How does a small protein grip a surface where oily side chains lie among charged ones? This site, on a helix-turn-helix protein from Pseudomonadota, mixes methionines, leucines and phenylalanines with arginines and glutamates, whose charges are costly to bury without partners.

The target sequence is: MGRTAARLLHQMLHGMPSSGTHILIPPDAVNVQALSLHQPLGNPYVMQAMLFIRQYACQGIKTAQVAAYVGVSRSSLESHFRKARGCSVHDEILRFKLVAAASGLEKTDSAIAEIARDCGFKSAQYLHTVFRREFGCTPGEYRST

Our starting minibinder, 69 residues long, is: DRIYLFELNIFFNSPSGQPMSITIYVEATYDEADDIVRDIRDELRSRGYTGIVIFVMLLKPLARRRSSQ

In silico complex, binder last:
């Protein structure tokens, strides 16, 4: 599975047409969302922001702290992030917190309220609401399946 | 095993130092996603790409895969 994905990625990079910056590799298909006449462009500000968010999202960080880490204004970071990610910096922080919560639900037997606190959610109720919205099930349902 | 939709955001530099990124969507178990990430990193390294950073984002759970024999 993974070797096939890596080989396919290489073939796309090597033989890529005049197409954009994203490559989708679903189970049996590839979907290129945006391509150009040149190699896919990376955005170092977005990458650095995502590194900081991955490490600190669960500790209650805010967009201003992410922008300060990256060394740009908040408005500049939001502009880069919207263009590259299609979402706000705040939305990305929330996504990382939810991923951490899902991991905690799978790997531990901790109470939902404890998971919420450890991942930086203000309450178990708030975690339930956002988790259900994003994953289509409650944290309890996720854990029991 | 339970299957998930993952978004992989892959950042790297070309051999000439140009920053690049690719977004890949995979349907996989957690173990398969880990294997995919490892294989992507190894393939990029073998081709002279550097500064490889891969973000794995769970988007949603999917239907369970049929049990093997």
């Amino acid at each position: 599975m993974g070797r096939t994905a890596a080989r396919l990625l290489h073939q796309m990079l090597h033989g890529m047409p005049s197409s954009g910056t994203h490559i989708l590799i679903p189970p049996d298909a590839v979907n290129v969302q945006a391509l150009s006449l040149h190699q896919p462009l990376g955005n170092p500000y977005v990458m650095q922001a995502m590194l900081f968010i991955r490490q600190y999202a669960c500790q209650g960080i805010k967009t201003a702290q992410v922008a300060a880490y990256v060394g740009v204004s908040r408005s500049s970071l939001e502009s880069h992030f919207r263009k590259a990610r299609g979402c706000s910096v705040h939305d990305e922080i929330l996504r990382f917190k939810l991923v951490a919560a899902a991991s905690g639900l799978e790997k531990t037997d901790s109470a939902i309220a404890e998971i919420a606190r450890d991942c930086g959610f203000k309450s178990a109720q708030y975690l339930h609401t956002v988790f259900r919205r994003e994953f289509g099930c409650t944290p309890g349902e996720y854990r029991s399946t | 095993d339970r299957i998930y939709l993952f978004e992989l955001n892959i950042f790297f530099n070309s051999p000439s130092g140009q920053p690049m990124s690719i977004t890949i969507y995979v349907e996989a178990t957690y173990d398969e996603a880990d294997d995919i990430v490892r294989d992507i990193r190894d393939e990029l390294r073998s081709r002279g790409y550097t500064g490889i950073v891969i973000f794995v984002m769970l988007l949603k759970p999917l239907a369970r895969r049929r049990s093997s024999q």

Every structure here is modelled, and every verdict on binding is predicted from those models rather than measured. Each round alters the parent sequence, meaning the best design so far.

## Round 1: positions 9 and 57

How does N9->I + M57->D alter recognition of the target? Predicted recognition worsens greatly. In the parent, N9 on strand 1 hydrogen-bonds to target R85, while M57 on strand 3 lies against target R95 and F96. The variant cannot be placed reliably. Isoleucine's side chain cannot hydrogen-bond and aspartate is poor at nonpolar packing, so either could be responsible.

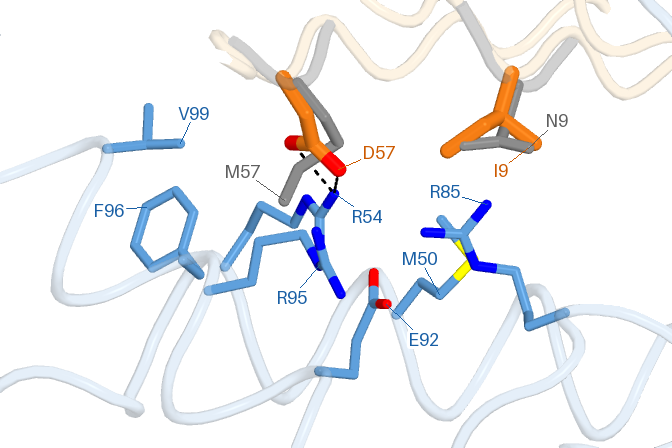
N9->I + M57->D near target M50, R85, R95 and F96, with old side chains gray, new ones orange and target residues blue. Throughout, dashed lines are the polar contacts of just the one model drawn; some don't hold up in repeat predictions, and the text doesn't count them.

## Round 2: positions 11 and 53

How does F11->N + V53->I compare with the parent in affinity? It is predicted to fall far short, with no dependable binding arrangement. The parent's F11 covers target M47 and M50, and its V53 meets target M47 and L51. Asparagine probably suits this greasy helix badly, although the larger isoleucine may also crowd it.

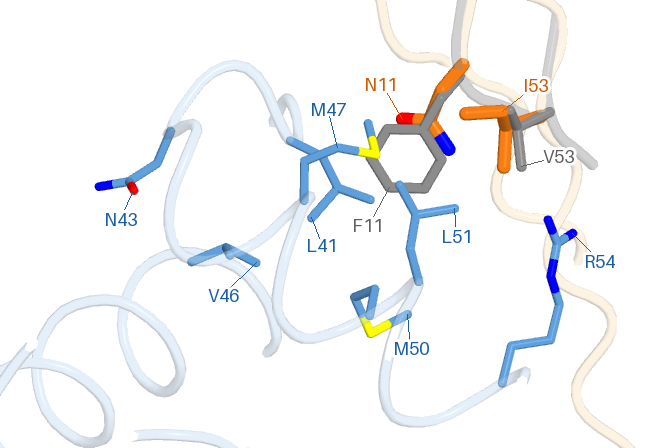
F11->N + V53->I beside target M47, M50 and L51.

## Round 3: positions 21 and 61

Does S21->Q + P61->L compromise binding? Yes, the prediction is worse. On strand 2, Q21 gains a backbone hydrogen bond with target P40, but L61 loses the proline's contact with target F135, and the binder shifts. A new hydrogen bond need not mean a net gain.

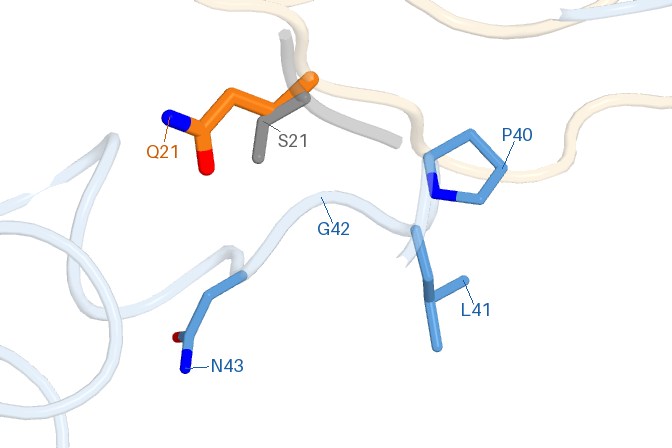
S21->Q beside the target loop from P40 to N43.

## Round 4: positions 2 and 34

Can R2->Y + D34->R be regarded as beneficial? No, it is predicted to be highly detrimental, and the binder's placement becomes uncertain. The parent's R2 forms a salt bridge with target E106 and hydrogen bonds to target Y142 and T145. Losing that network is a plausible cause, though reversing the charge at binder position 34, which had no steady contact, could contribute.

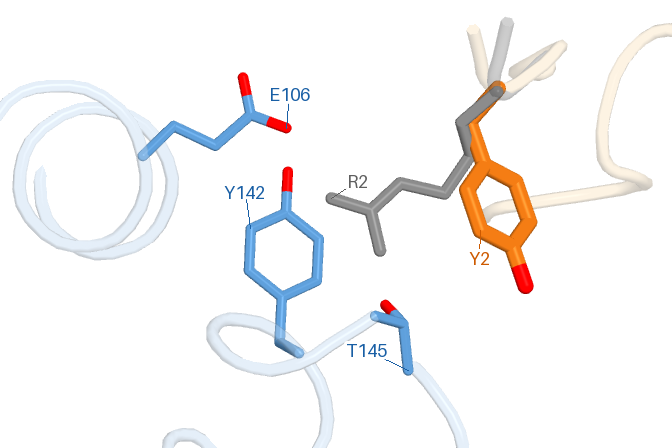
R2->Y, laid onto the parent's pose, near target E106, Y142 and T145.

## Round 5: positions 7 and 57

Is E7->W + M57->R worth synthesizing for tighter binding? No, it is expected to bind far worse, and no convincing complex emerges. The parent's E7 pairs with target R85 and R95. Removing that acid while adding an arginine nearby probably leaves positive charges repelling one another.

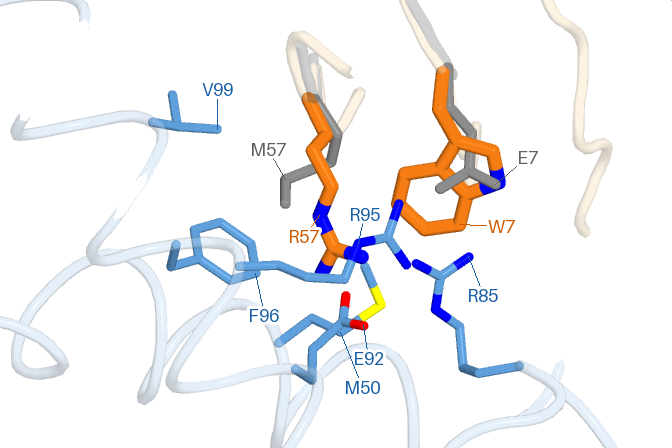
E7->W + M57->R, laid onto the parent's pose, near target R85, R95 and F96.

## Round 6: positions 2, 4, 20 and 22

What does R2->Q + Y4->M + M20->V + I22->Y do to recognition? It deteriorates sharply in the model, leaving no trustworthy pose. In the parent, R2 and Y4 engage target E106 and Y142, M20 meets target Q39 and P40, and I22 meets target L9, L13 and I23. With several patches disturbed, we cannot single out a cause.

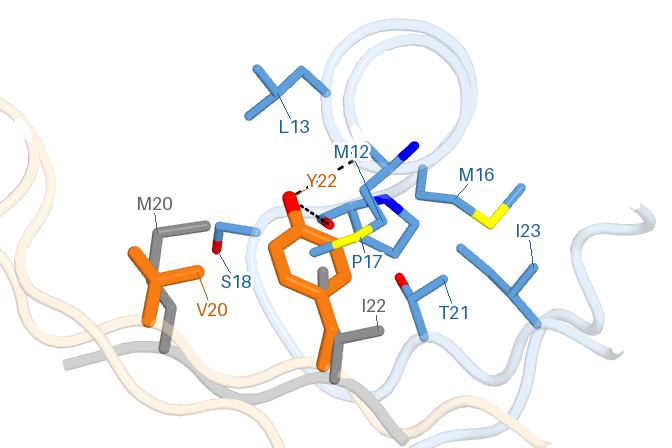
M20->V + I22->Y near target M12, L13 and I23.

## Round 7: positions 27 and 61

Where does E27->M + P61->F stand against the parent? Its predicted affinity is about the same, so the parent stays. The binder's M27 only grazes target I25 and P27, while its F61 gives up packing against target F135 and brushes target T145. Extra hydrophobic bulk apparently earns little without a snug fit.

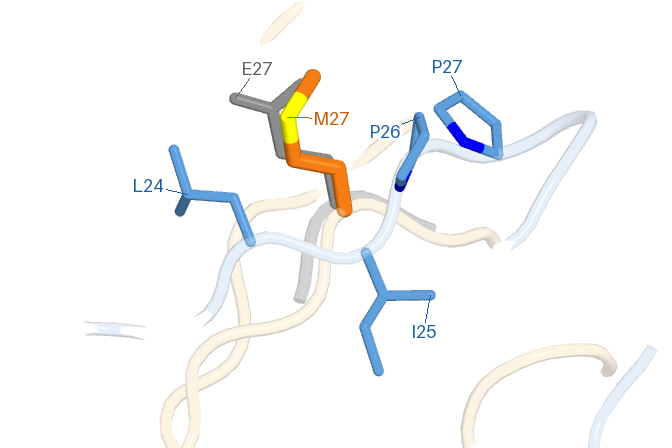
E27->M beside target L24 through P27.

## Round 8: positions 7 and 58

Does E7->Y + L58->W weaken binding? Yes, severely, according to the prediction, which settles on no reliable arrangement. Tyrosine cannot replace the salt bridges to target R85 and R95, and tryptophan may be too large where the binder's L58 rests on target F135.

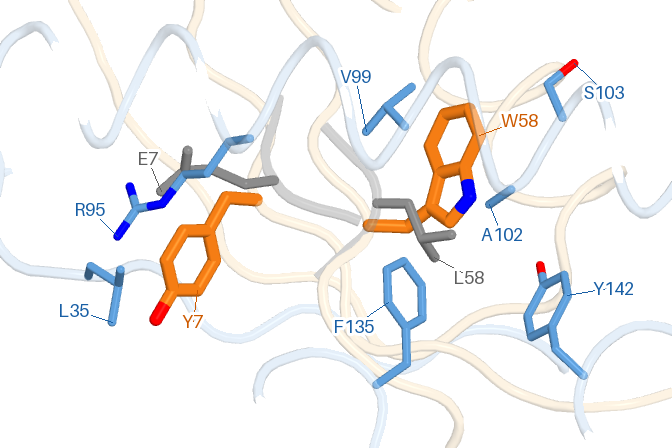
E7->Y + L58->W near target R95, V99 and F135.

## Round 9: positions 20 and 55

Does M20->Q + F55->N help engage the target? No, computed binding suffers greatly, and the pose is unresolved. The parent's F55 lies across target M50, L51 and R54, and its M20 against target Q39 and P40. Both become polar amides, which probably sacrifices nonpolar packing.

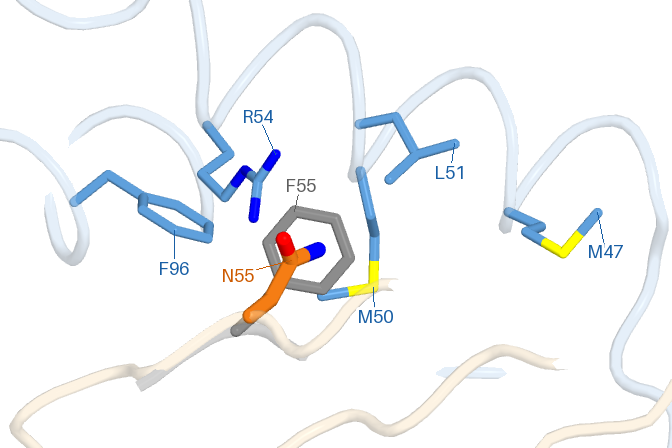
F55->N among target M50, L51 and R54.

## Round 10: positions 11 and 26

Would F11->Y + V26->L be worth making? No, predicted binding is far worse. The binder's Y11 still touches target M47 and M50, and its L26 gains target V32, but the pose shifts and binder V53 loses target L51. The added hydroxyl may be unwelcome, though the contacts hardly explain so large a drop.

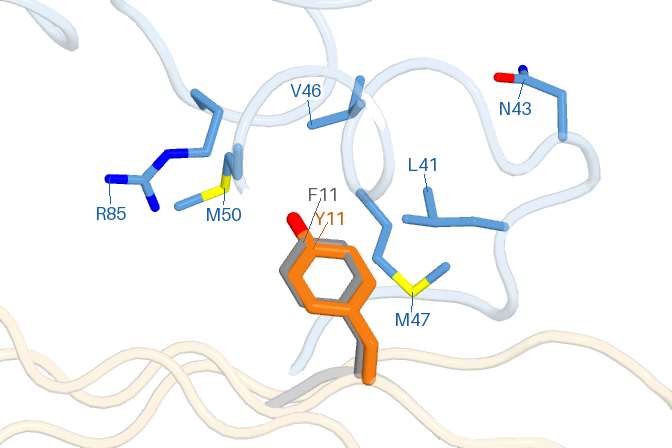
F11->Y beside target M47 and M50.

## Round 11: positions 22 and 59

How does I22->E + L59->M affect recognition? Predicted recognition improves, and both substitutions enter the parent sequence. Binder position 22 trades target L9, L13 and I23 for M12 and L37, perhaps using glutamate's methylene groups. On strand 3, the backbone of M59 hydrogen-bonds to target R95, which leucine only skimmed. Either change could carry the gain, which comes despite binder R2 losing its salt bridge.

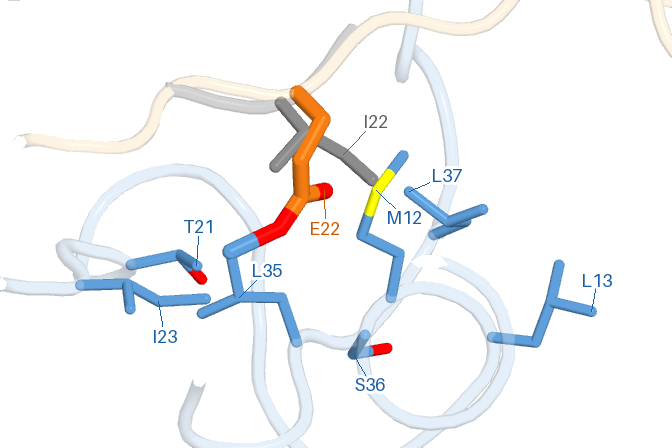
I22->E near target M12, L13, I23 and L37.

## Round 12: positions 30 and 54

How does Y30->S + I54->A measure up to this new parent? It is predicted to outperform it, and both substitutions are kept. The binder's S30 gives up contact with target E106, but the backbone of its A54 hydrogen-bonds to target R54, scarcely touched by the parent's isoleucine. Binder V53 also regains target L51. Smaller side chains may let strand 3 settle closer.

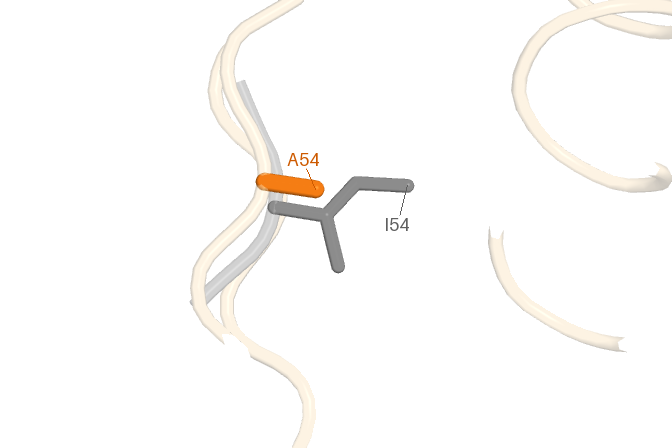
I54->A, with no target residue close enough to be drawn.

## Round 13: positions 26 and 28

Does V26->Y + A28->I compromise binding? Yes, modelled binding is far poorer. On strand 2, Y26 meets target I25 and I28 brushes target H22 and I23, but the binder moves and its P19 loses target P44. The added bulk may displace the strand.

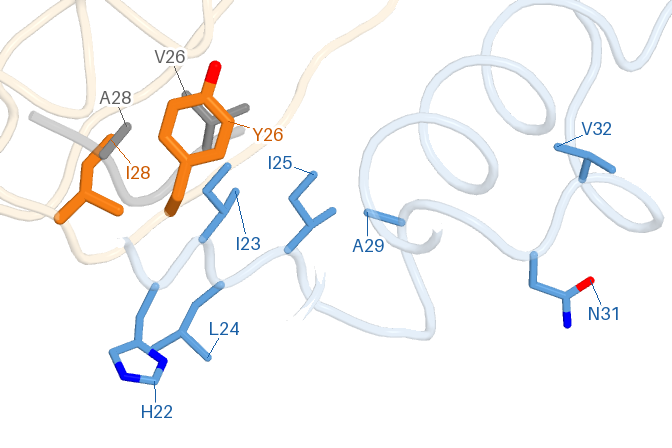
V26->Y + A28->I near target H22, I23 and I25.

## Round 14: positions 1, 19, 47 and 63

Can we call D1->S + P19->F + R47->A + A63->G beneficial? Yes, predicted engagement improves, and all four carry forward. In a shifted pose, the binder's F19 keeps the backbone hydrogen bond with target G42 and extends its packing to target N43 and M47. Binder A47 loses arginine's hydrogen bond to target H10, while positions 1 and 63 still make no lasting contact. The new ring is an attractive explanation, but it is never tested alone.

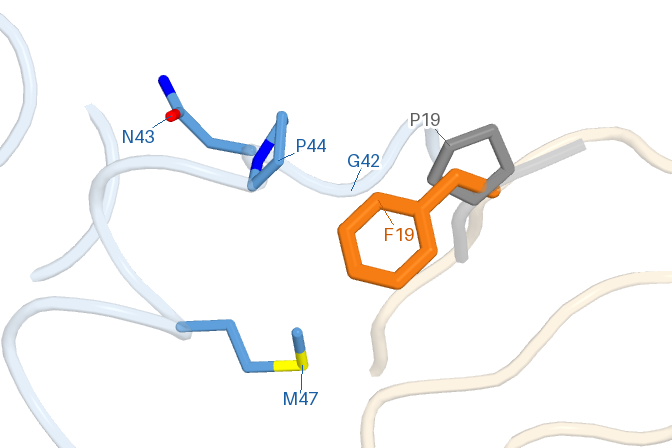
P19->F beside target G42, N43, P44 and M47.

## Round 15: positions 11 and 59

Should we synthesize F11->M + M59->I for tighter binding? No, it is expected to bind far worse. The binder's M11 keeps target M47 but loses target M50, and its I59 lacks the backbone hydrogen bond to target R95. The pose shifts, and new backbone bonds along strand 2 apparently cannot compensate.

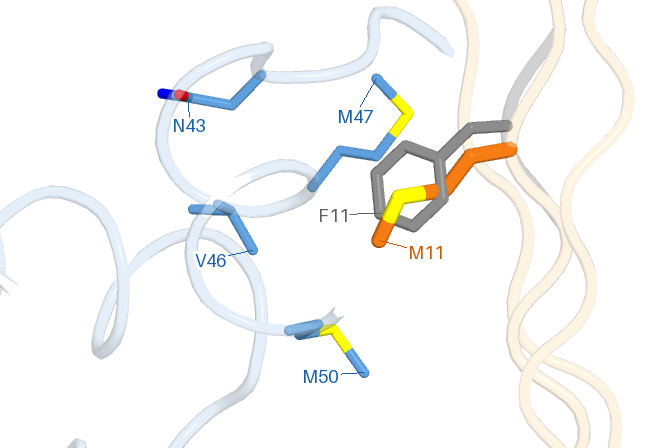
F11->M near target V46, M47 and M50.

## Round 16: positions 9 and 39

How does N9->Q + D39->E change recognition? Predicted recognition is essentially unchanged, so the parent stays. The binder's Q9 preserves the contacts with target M50 and R85, while E39 on its helix stays against target G2 and hydrogen-bonds to the backbone of target R3. Both keep their chemistry, which may be why the extra length is tolerated.

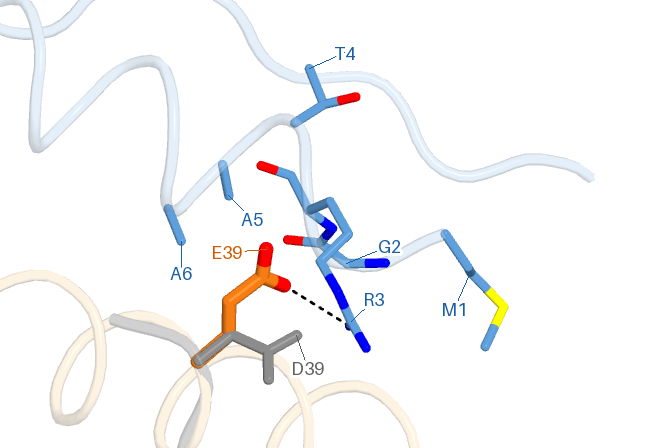
D39->E beside target M1 through A6.

## What this target asks of a binder

The best design comes from round 14 and is predicted to bind far better than the start. It carries D1->S + P19->F + I22->E + Y30->S + R47->A + I54->A + L59->M + A63->G.

Its sequence is: SRIYLFELNIFFNSPSGQFMSETIYVEATSDEADDIVRDIRDELRSAGYTGIVAFVMLMKPLGRRRSSQ

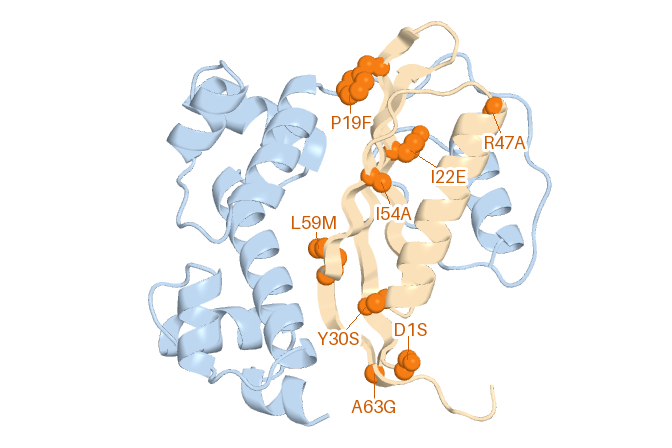
The final complex, with the target pale blue, the binder pale orange and side chains that differ from the start as orange spheres.

Since substitutions always came in groups, each position's preference is an inference. The predictions favor a nonpolar centre, with binder F11, F19, V53 and F55 covering the target helix around M47 and M50, and binder M57 against target F96. Around it they favor polar partners: an acid at 7 and an amide at 9 for target R85, and binder R2 and Y4 for hydrogen bonds around target Y142. They also favor alanine at 54 and methionine at 59, whose backbones reach target R54 and R95, and accept glutamate at 22.

They argue against replacing the phenylalanine at 11, putting polar or charged residues at 55 or 57, removing the charges at 2 or 7, and adding bulk around 26 and 28.